Fitting a helical minibinder to a DUF2188 domain

The binding site on this DUF2188 domain-containing protein from Caulobacterales poses a mixed chemical problem. Its strands display greasy and aromatic side chains right beside charged ones, with polar loops at the edge. A binder has to cover the greasy parts while leaving the polar groups either a partner or access to water.

The target sequence: MDVEKPTAMQIIVAWRDNKWVVLRNTTEVGAYAYRMHAMDMARTLSAEAQADGLECYMLVREQNGRWEEYPCPKP

The starting design, an 88-residue minibinder: SEKRRVFESFWSSLRRSPAMQRVTGFSAGEAEVLRRMIRVIFERLDAERTDRELRAAFREAVRRSPSPDEAVRQFMFRVVDAFVDLNQ

This is the structural model for those sequences.
């Protein structure tokens, strides 16, 4: 049976074209001038993952282009 | 078009690879998200080139990494990087 609801949420925060973009799985949900605001959105998404019983995974692309794996922020 | 068939062949091969068979820190949910990102890349770009590039990227990740978990992590970074940059 194809279950439409995912079992995990991946949060992506990435520097792109002088903005911090935030993705929930494959959907862009915001773009911010400041990293702090992108991280605020990540906290909101983490709270949604917890409420939905989803495993939470977070990746960040920093301004230098490097990807790092982050623990999902506590809501 | 045949993009879907090329994508499905790629995904099937990836799933059967030794690294993907041995990875322990990669959930079904993460796999689902990875699959969706790769599918979008195949839809947006040339399928033959994408197939060659992603197969090469995965082989390189396996070659350079000390473990299946690190190989899959590095491959995921490559895919996410490409996916994020599709929507400039």
């Amino acid at each position: 049976m194809d279950v439409e609801k995912p079992t995990a949420m991946q949060i992506i925060v990435a520097w792109r074209d002088n903005k911090w973009v935030v993705l929930r799985n494959t959907t862009e949900v915001g773009a911010y001038a400041y990293r702090m605001h992108a991280m605020d959105m990540a906290r909101t998404l983490s709270a949604e993952a917890q409420a939905d019983g989803l495993e939470c995974y977070m990746l960040v692309r920093e301004q230098n282009g490097r990807w790092e794996e982050y623990p999902c922020p506590k809501p | 078009s045949e993009k879907r068939r090329v994508f499905e062949s790629f995904w099937s091969s990836l799933r059967r690879s030794p690294a993907m068979q041995r990875v322990t820190g990669f959930s079904a949910g993460e796999a689902e998200v990875l699959r969706r990102m790769i599918r979008v890349i195949f839809e947006r770009l040339d399928a033959e080139r994408t197939d060659r590039e992603l197969r090469a990227a995965f082989r390189e990740a396996v070659r350079r990494s000390p473990s299946p978990d690190e190989a899959v992590r590095q491959f995921m970074f490559r895919v996410v990087d490409a996916f994020v940059d599709l929507n400039q």

All structures here are computed, and each verdict on binding is a prediction from the modelled interface, not a measurement.

The binder's helix 5 lies across the target's Ile12, Leu23, Leu59 and Trp67, forming salt bridges to Arg61 and Glu69. Helix 3 meets the target's Pro6, Thr7, Gln10, Asn25, Thr26 and Tyr57. Each trial changes the best binder so far, called the parent, and is compared with it.

Q: How would you characterise the outcome of Ala28Leu + Glu30Met + Val33Ala + Asp81Val?

A: Predicted binding is greatly impaired. The variant cannot be placed reliably on the target, so its contacts are unknown. Valine cannot reproduce binder Asp81's salt bridge to target Arg61 or its hydrogen bond to Trp67, and alanine at 33 offers less surface to target Gln10 and Asn25. Either could matter, but no change is tested alone.

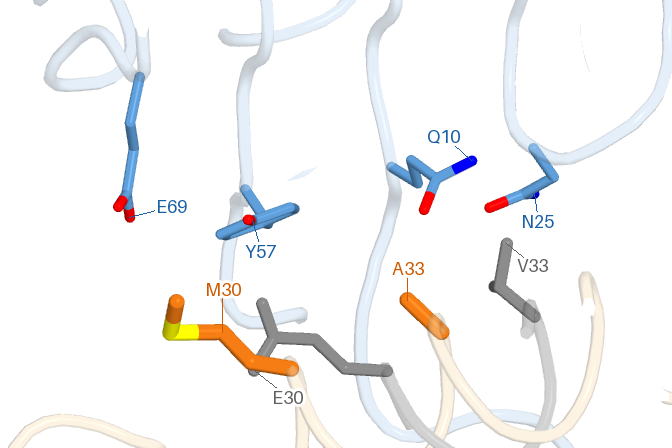
Glu30Met and Val33Ala near target Gln10, Asn25, Tyr57 and Glu69, with old side chains gray, new ones orange and target residues blue. Dashes in these pictures mark polar contacts in a single prediction; some don't hold up in repeat predictions, and the text doesn't count them.

Q: Is Glu30Phe + Val80Ala likely to strengthen binding?

A: Yes, the prediction improves, and this becomes the parent. Binder Phe30 stays against target Tyr57, adds a backbone hydrogen bond to it and removes a negative charge near Glu69. The smaller binder Ala80 keeps target Trp67 but lets go of Ile12. Binder Arg36 also settles against target Asn25 and Thr26. This trial cannot divide the credit.

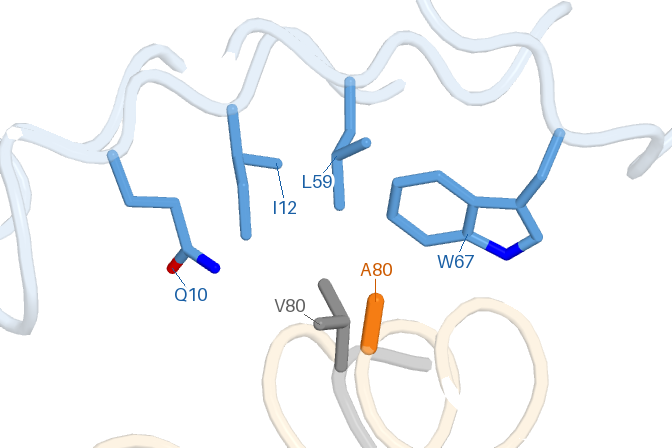
Val80Ala beside target Ile12, Leu59 and Trp67.

Q: What does Arg36Asn do to binding?

A: It enhances predicted binding and is carried forward. On helix 3, arginine hydrogen bonds to target Asn25 and the backbone of Ala8, whereas asparagine only grazes Thr26. Losing these contacts does not explain the gain.

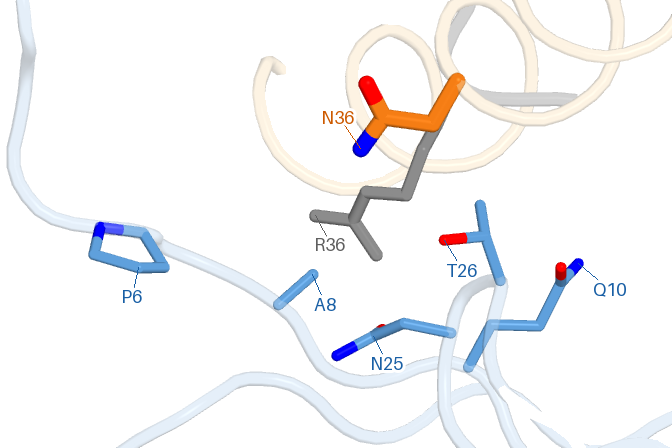
Arg36Asn near target Ala8, Asn25 and Thr26.

Q: What is the call on Phe77Val: keep, cut or indifferent?

A: Cut; modelled binding worsens sharply. The phenylalanine ring reaches from helix 5 across target Leu59, Trp67, Glu68 and Glu69, while valine retains only Trp67. A short, branched side chain probably cannot cover this broad patch, and a new contact between binder Asn87 and target Leu23 does not compensate.

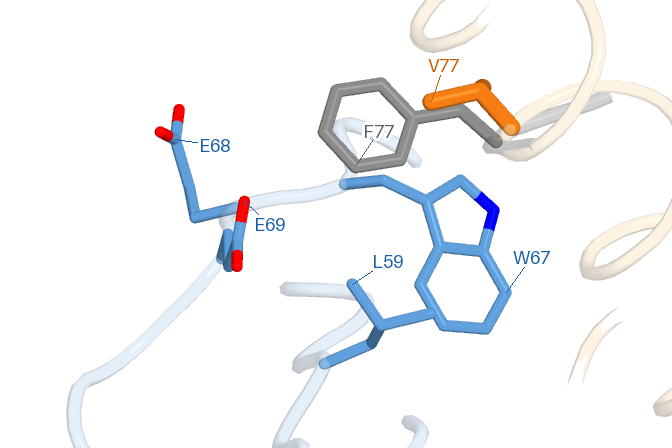
Phe77Val with target Leu59, Trp67, Glu68 and Glu69.

Q: How does Val33Asn turn out?

A: Predicted binding is essentially unchanged, so the parent stays. Asparagine keeps valine's contact with target Gln10 and hydrogen bonds to Tyr57 and the Ala8 backbone. Meanwhile, binder Ser27 and Phe30 lose their hydrogen bonds to that tyrosine, so gains and losses may cancel.

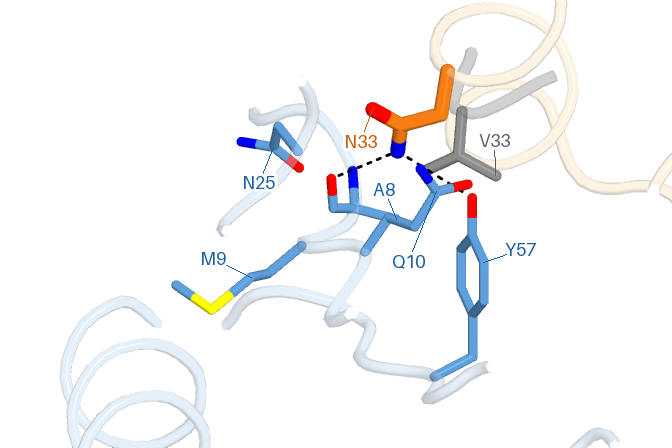
Val33Asn among target Ala8, Gln10 and Tyr57.

Q: Is Phe30Glu likely to tighten binding?

A: No, it is predicted to be about neutral, and Phe30 stays. Glutamate still rests against target Tyr57, though the backbone hydrogen bond goes and the like charge near Glu69 returns. The ring seems dispensable, which suggests that Val80Ala supplies the gain in the earlier pair.

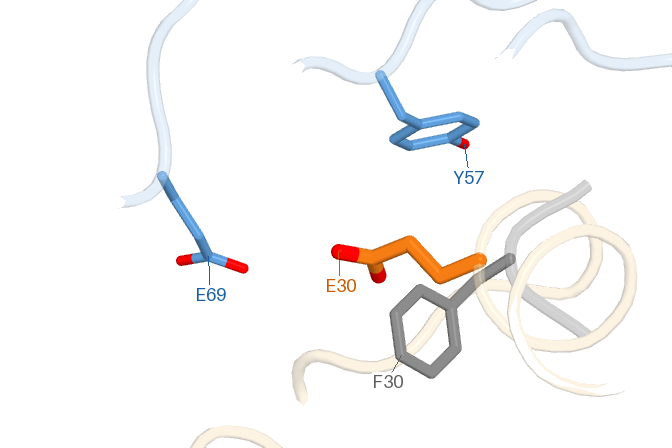
Phe30Glu beside target Tyr57 and Glu69.

Q: What effect does Glu32Gly + Arg73Pro + Phe77Leu + Asp85Asn have?

A: It severely impairs computed binding. Glycine gives up target Pro6 and Thr7, proline loses the salt bridge to Glu69, and leucine holds Leu59 and Trp67 but misses Glu68 and Glu69. Asparagine reduces the salt bridge with target Arg61 to a hydrogen bond. Glycine and proline can also destabilise helices, so there are several plausible causes.

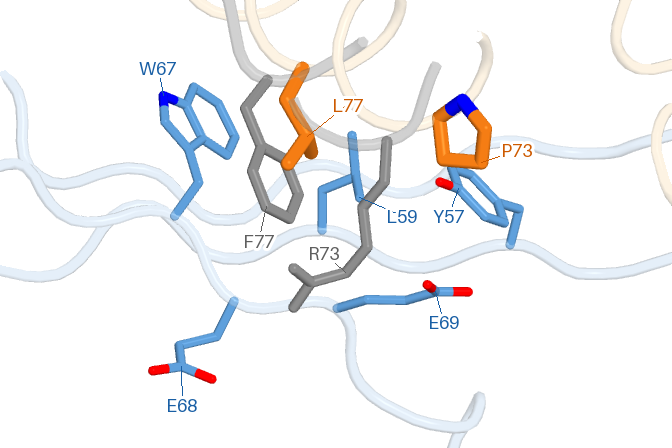
Phe77Leu and Arg73Pro near target Tyr57, Leu59, Trp67 and Glu69.

Q: Keep, cut or indifferent on Glu32Arg + Met37Arg + Phe77Ala + Gln88Val?

A: Cut; predicted binding is far worse, and no dependable bound arrangement emerges. In the parent, these binder positions meet target Pro6 and Thr7, Gln10, the Trp67 patch and Arg16, respectively. Removing the Phe77 ring is a likely contributor, given the valine result, though the new positive charges on helix 3 may also cost something.

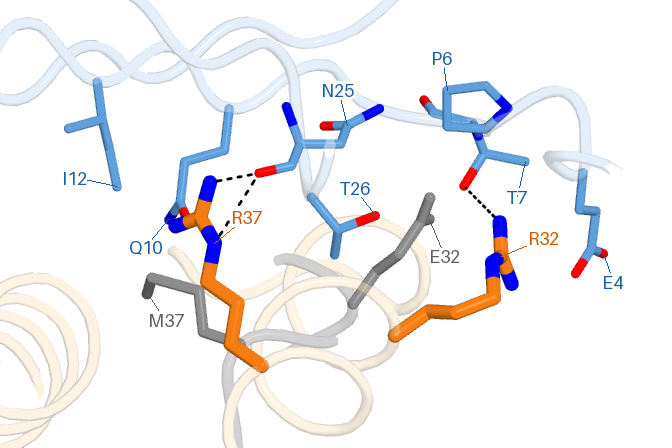
Met37Arg and Glu32Arg near target Pro6, Thr7 and Gln10.

Q: How would you describe the outcome of Phe77Val + Gln88Glu?

A: Modelled binding is greatly impaired. Valine again reaches only target Trp67. At the binder's tip, Gln88 lies against target Arg16, while glutamate merely brushes Arg16 and Glu28. The added charge forms no salt bridge to offset the missing ring.

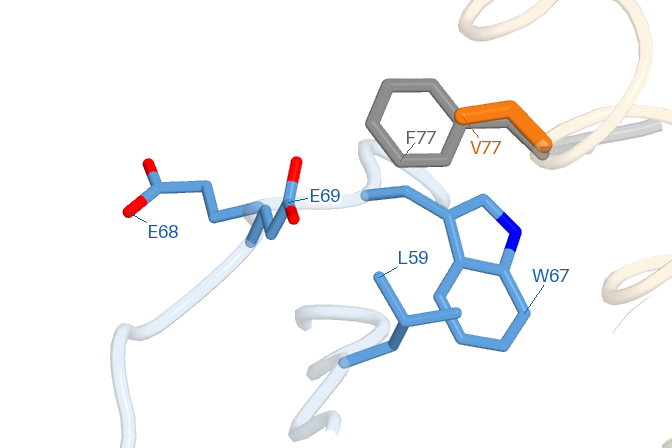
Phe77Val facing target Leu59, Trp67, Glu68 and Glu69.

Q: Should we expect Asp81Asn to strengthen binding?

A: No, the prediction is about level, and the parent keeps Asp81. Asparagine preserves the packing and hydrogen bond with target Trp67 and replaces the Arg61 salt bridge with a hydrogen bond. Shape and hydrogen bonding appear to matter more than charge here, perhaps because binder Asp85 also pairs with that arginine.

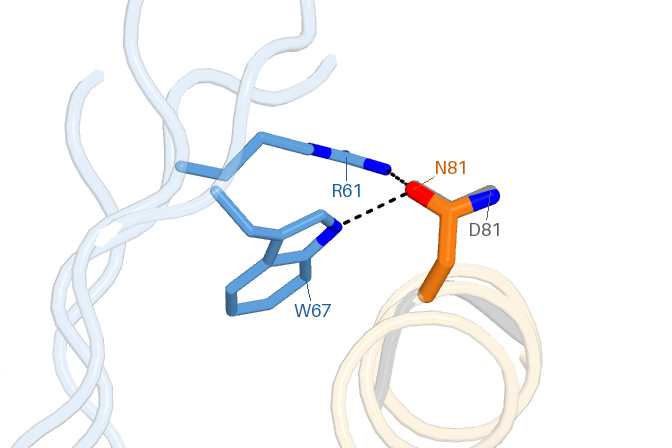
Asp81Asn with target Arg61 and Trp67.

Q: What does Phe77Tyr + Ala80Met do to binding?

A: It strongly impairs predicted binding. Tyrosine keeps only target Trp67 from phenylalanine's patch, while methionine extends beyond alanine's reach to Ile12 and Leu59. Helix 3 also loses contacts with target Pro6 and Tyr57. The enlarged side chains sit a helical turn apart and may crowd each other, but neither is tested alone.

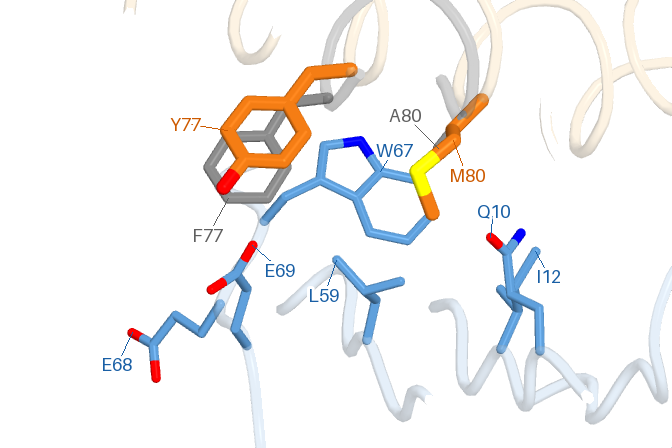
Phe77Tyr and Ala80Met near target Ile12, Leu59 and Trp67.

Q: What is the call on Phe30Glu + Val33Asn + Asn36Arg + Phe83Leu: keep, cut or indifferent?

A: Keep; predicted binding improves, and this becomes the parent. On helix 3, Glu30 and Asn33 stay against target Tyr57 and Gln10, respectively, and Arg36 regains its hydrogen bonds to target Ala8 and Asn25. On helix 5, Leu83 holds target Leu23 and Thr26 but drops phenylalanine's contact with Ile12. Leucine is a tempting explanation, since the first two changes are neutral singly and the third reverses an earlier gain. Still, the changes may interact, so the credit belongs to the set.

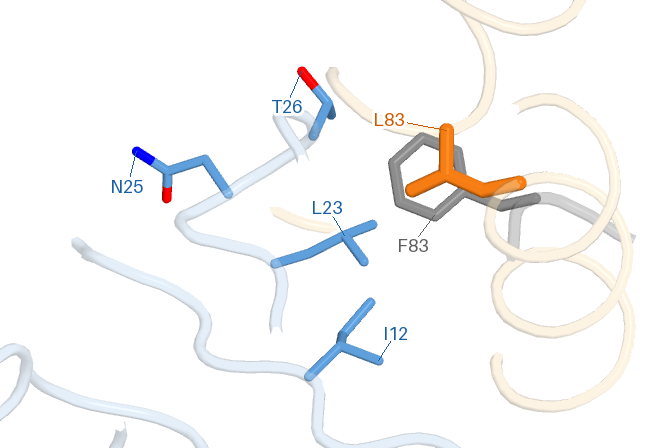
Phe83Leu beside target Ile12, Leu23 and Thr26.

Q: How does Gly29Phe + Leu83Ile fare?

A: Computed binding is about unchanged, and the parent stands. Where glycine hardly reaches the target, phenylalanine covers its Thr7, Ala8, Glu55 and Tyr57. Isoleucine keeps target Thr26 but loses Leu23. A gain on one helix may offset a loss on the other, or both may be minor.

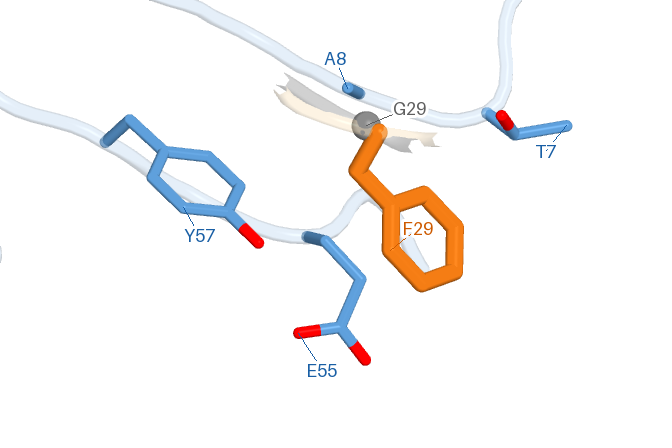
Gly29Phe among target Thr7, Ala8, Glu55 and Tyr57.

Q: Is Arg35His + Leu83Ser likely to strengthen binding?

A: No, it is predicted to weaken it greatly. Binder position 35 makes no lasting target contact with either side chain, whereas small, polar serine only skims the target's Leu23 and Thr26, which leucine covers. Lost hydrophobic packing is the simplest reading. An indirect effect of His35 remains possible, since its neighbour Arg36 loses the hydrogen bond to target Ala8.

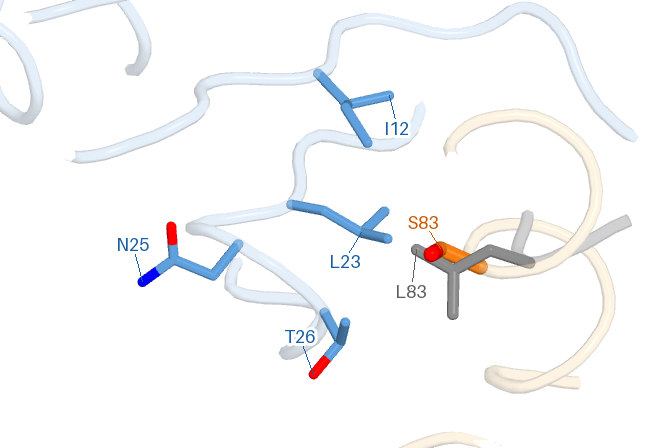
Leu83Ser near target Ile12, Leu23 and Thr26.

Q: How does Gly29Met + Arg35Asn + Phe77Val + Asp85Gln affect binding?

A: It impairs modelled binding by a wide margin. Methionine adds contact with target Ala8, Glu55, Cys56 and Tyr57, and binder position 35 stays off the interface. But valine again touches only target Trp67, glutamine abandons the Arg61 salt bridge, and binder Met76 leaves target Leu59. The losses on helix 5 probably outweigh the added surface.

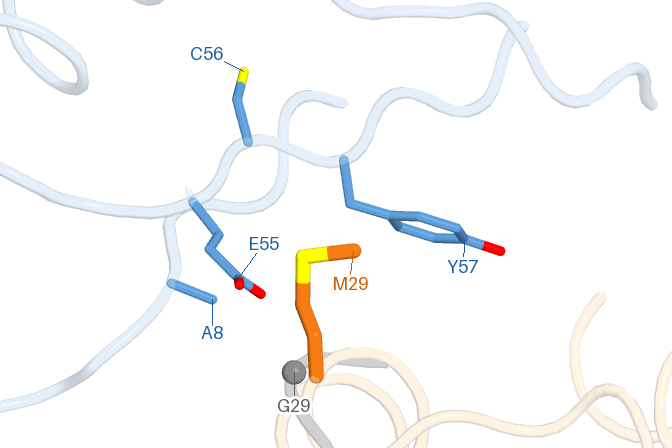
Gly29Met with target Ala8, Glu55, Cys56 and Tyr57.

Q: Keep, cut or indifferent on Glu30His + Asn33Glu + Phe77Leu + Asp81Gly?

A: Cut; predicted binding worsens. Histidine turns the like-charge encounter with target Glu69 into a hydrogen bond, and binder Glu33 bonds to target Asn25, although binder Arg36 loses its own hydrogen bonds. Leucine meets target Leu59 and Trp67 but not Glu68 or Glu69, and glycine all but releases Arg61 and Trp67. The new polar contacts apparently cannot repay these losses.

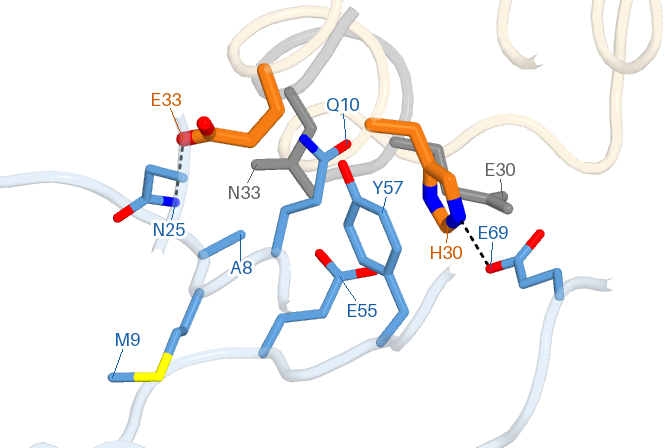
Asn33Glu and Glu30His near target Gln10, Asn25, Tyr57 and Glu69.

Q: How would you characterise Ser27Val + Glu30Trp + Glu32Gln + Met76Arg?

A: Predicted binding is impaired. Valine, in a binder loop, loses serine's hydrogen bond to target Tyr57, while tryptophan leans on that tyrosine as glutamate does. Glutamine touches target Pro6 and bonds to Thr7's backbone but no longer its side chain. Arginine trades methionine's packing against target Leu59 and Glu69 for a Glu69 salt bridge, and binder Arg36 again loses its hydrogen bonds. No single cause can be picked out.

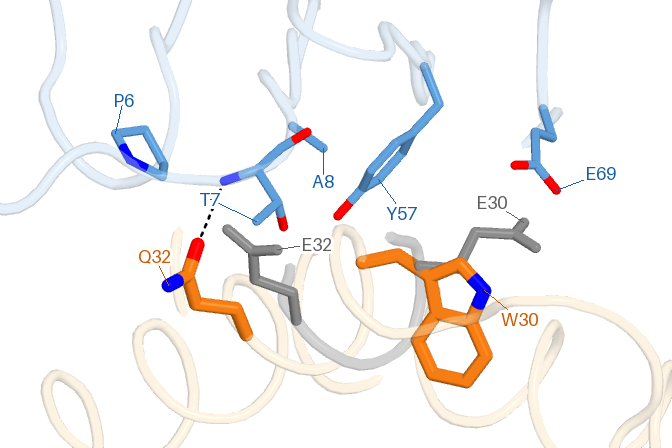
Glu32Gln and Glu30Trp near target Pro6, Thr7, Tyr57 and Glu69.

The best design overall comes from the twelfth trial and is predicted to bind far better than the start. Positions 30 and 36 return to their starting residues, leaving a net difference of Val33Asn + Val80Ala + Phe83Leu.

Its sequence: SEKRRVFESFWSSLRRSPAMQRVTGFSAGEAENLRRMIRVIFERLDAERTDRELRAAFREAVRRSPSPDEAVRQFMFRVADALVDLNQ

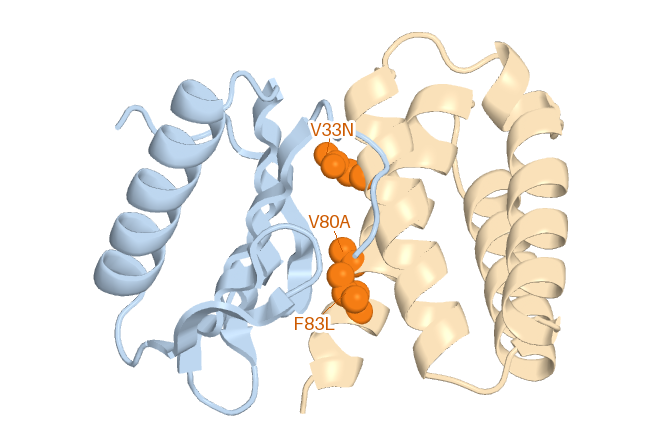
The whole final complex, with the target pale blue, the binder pale orange and the side chains that differ from the start as orange spheres.

The predictions favor a binder anchored through helix 5. The clearest preference is phenylalanine at 77, spread over target Trp67 and its neighbours: valine alone is very costly, and every combination carrying leucine, alanine or tyrosine there also ranks lower. The favored pattern adds a small residue at 80 and a hydrophobic one such as leucine at 83, against target Leu23 and Thr26. Position 81 can be aspartate or asparagine, both of which engage target Arg61 and Trp67. The best design also retains Met76 and the salt bridges from Arg73 and Asp85, though none is tested alone.

Helix 3 looks more permissive, accepting glutamate or phenylalanine at 30 and valine or asparagine at 33, with either arginine or asparagine at 36 appearing in improved designs. The predictions argue against replacing the ring at 77, and more tentatively against serine at 83, bulk at 80 or stripping the polar side chain from 81. Extra contacts around positions 29 to 33 are not expected to make up for a weakened helix 5.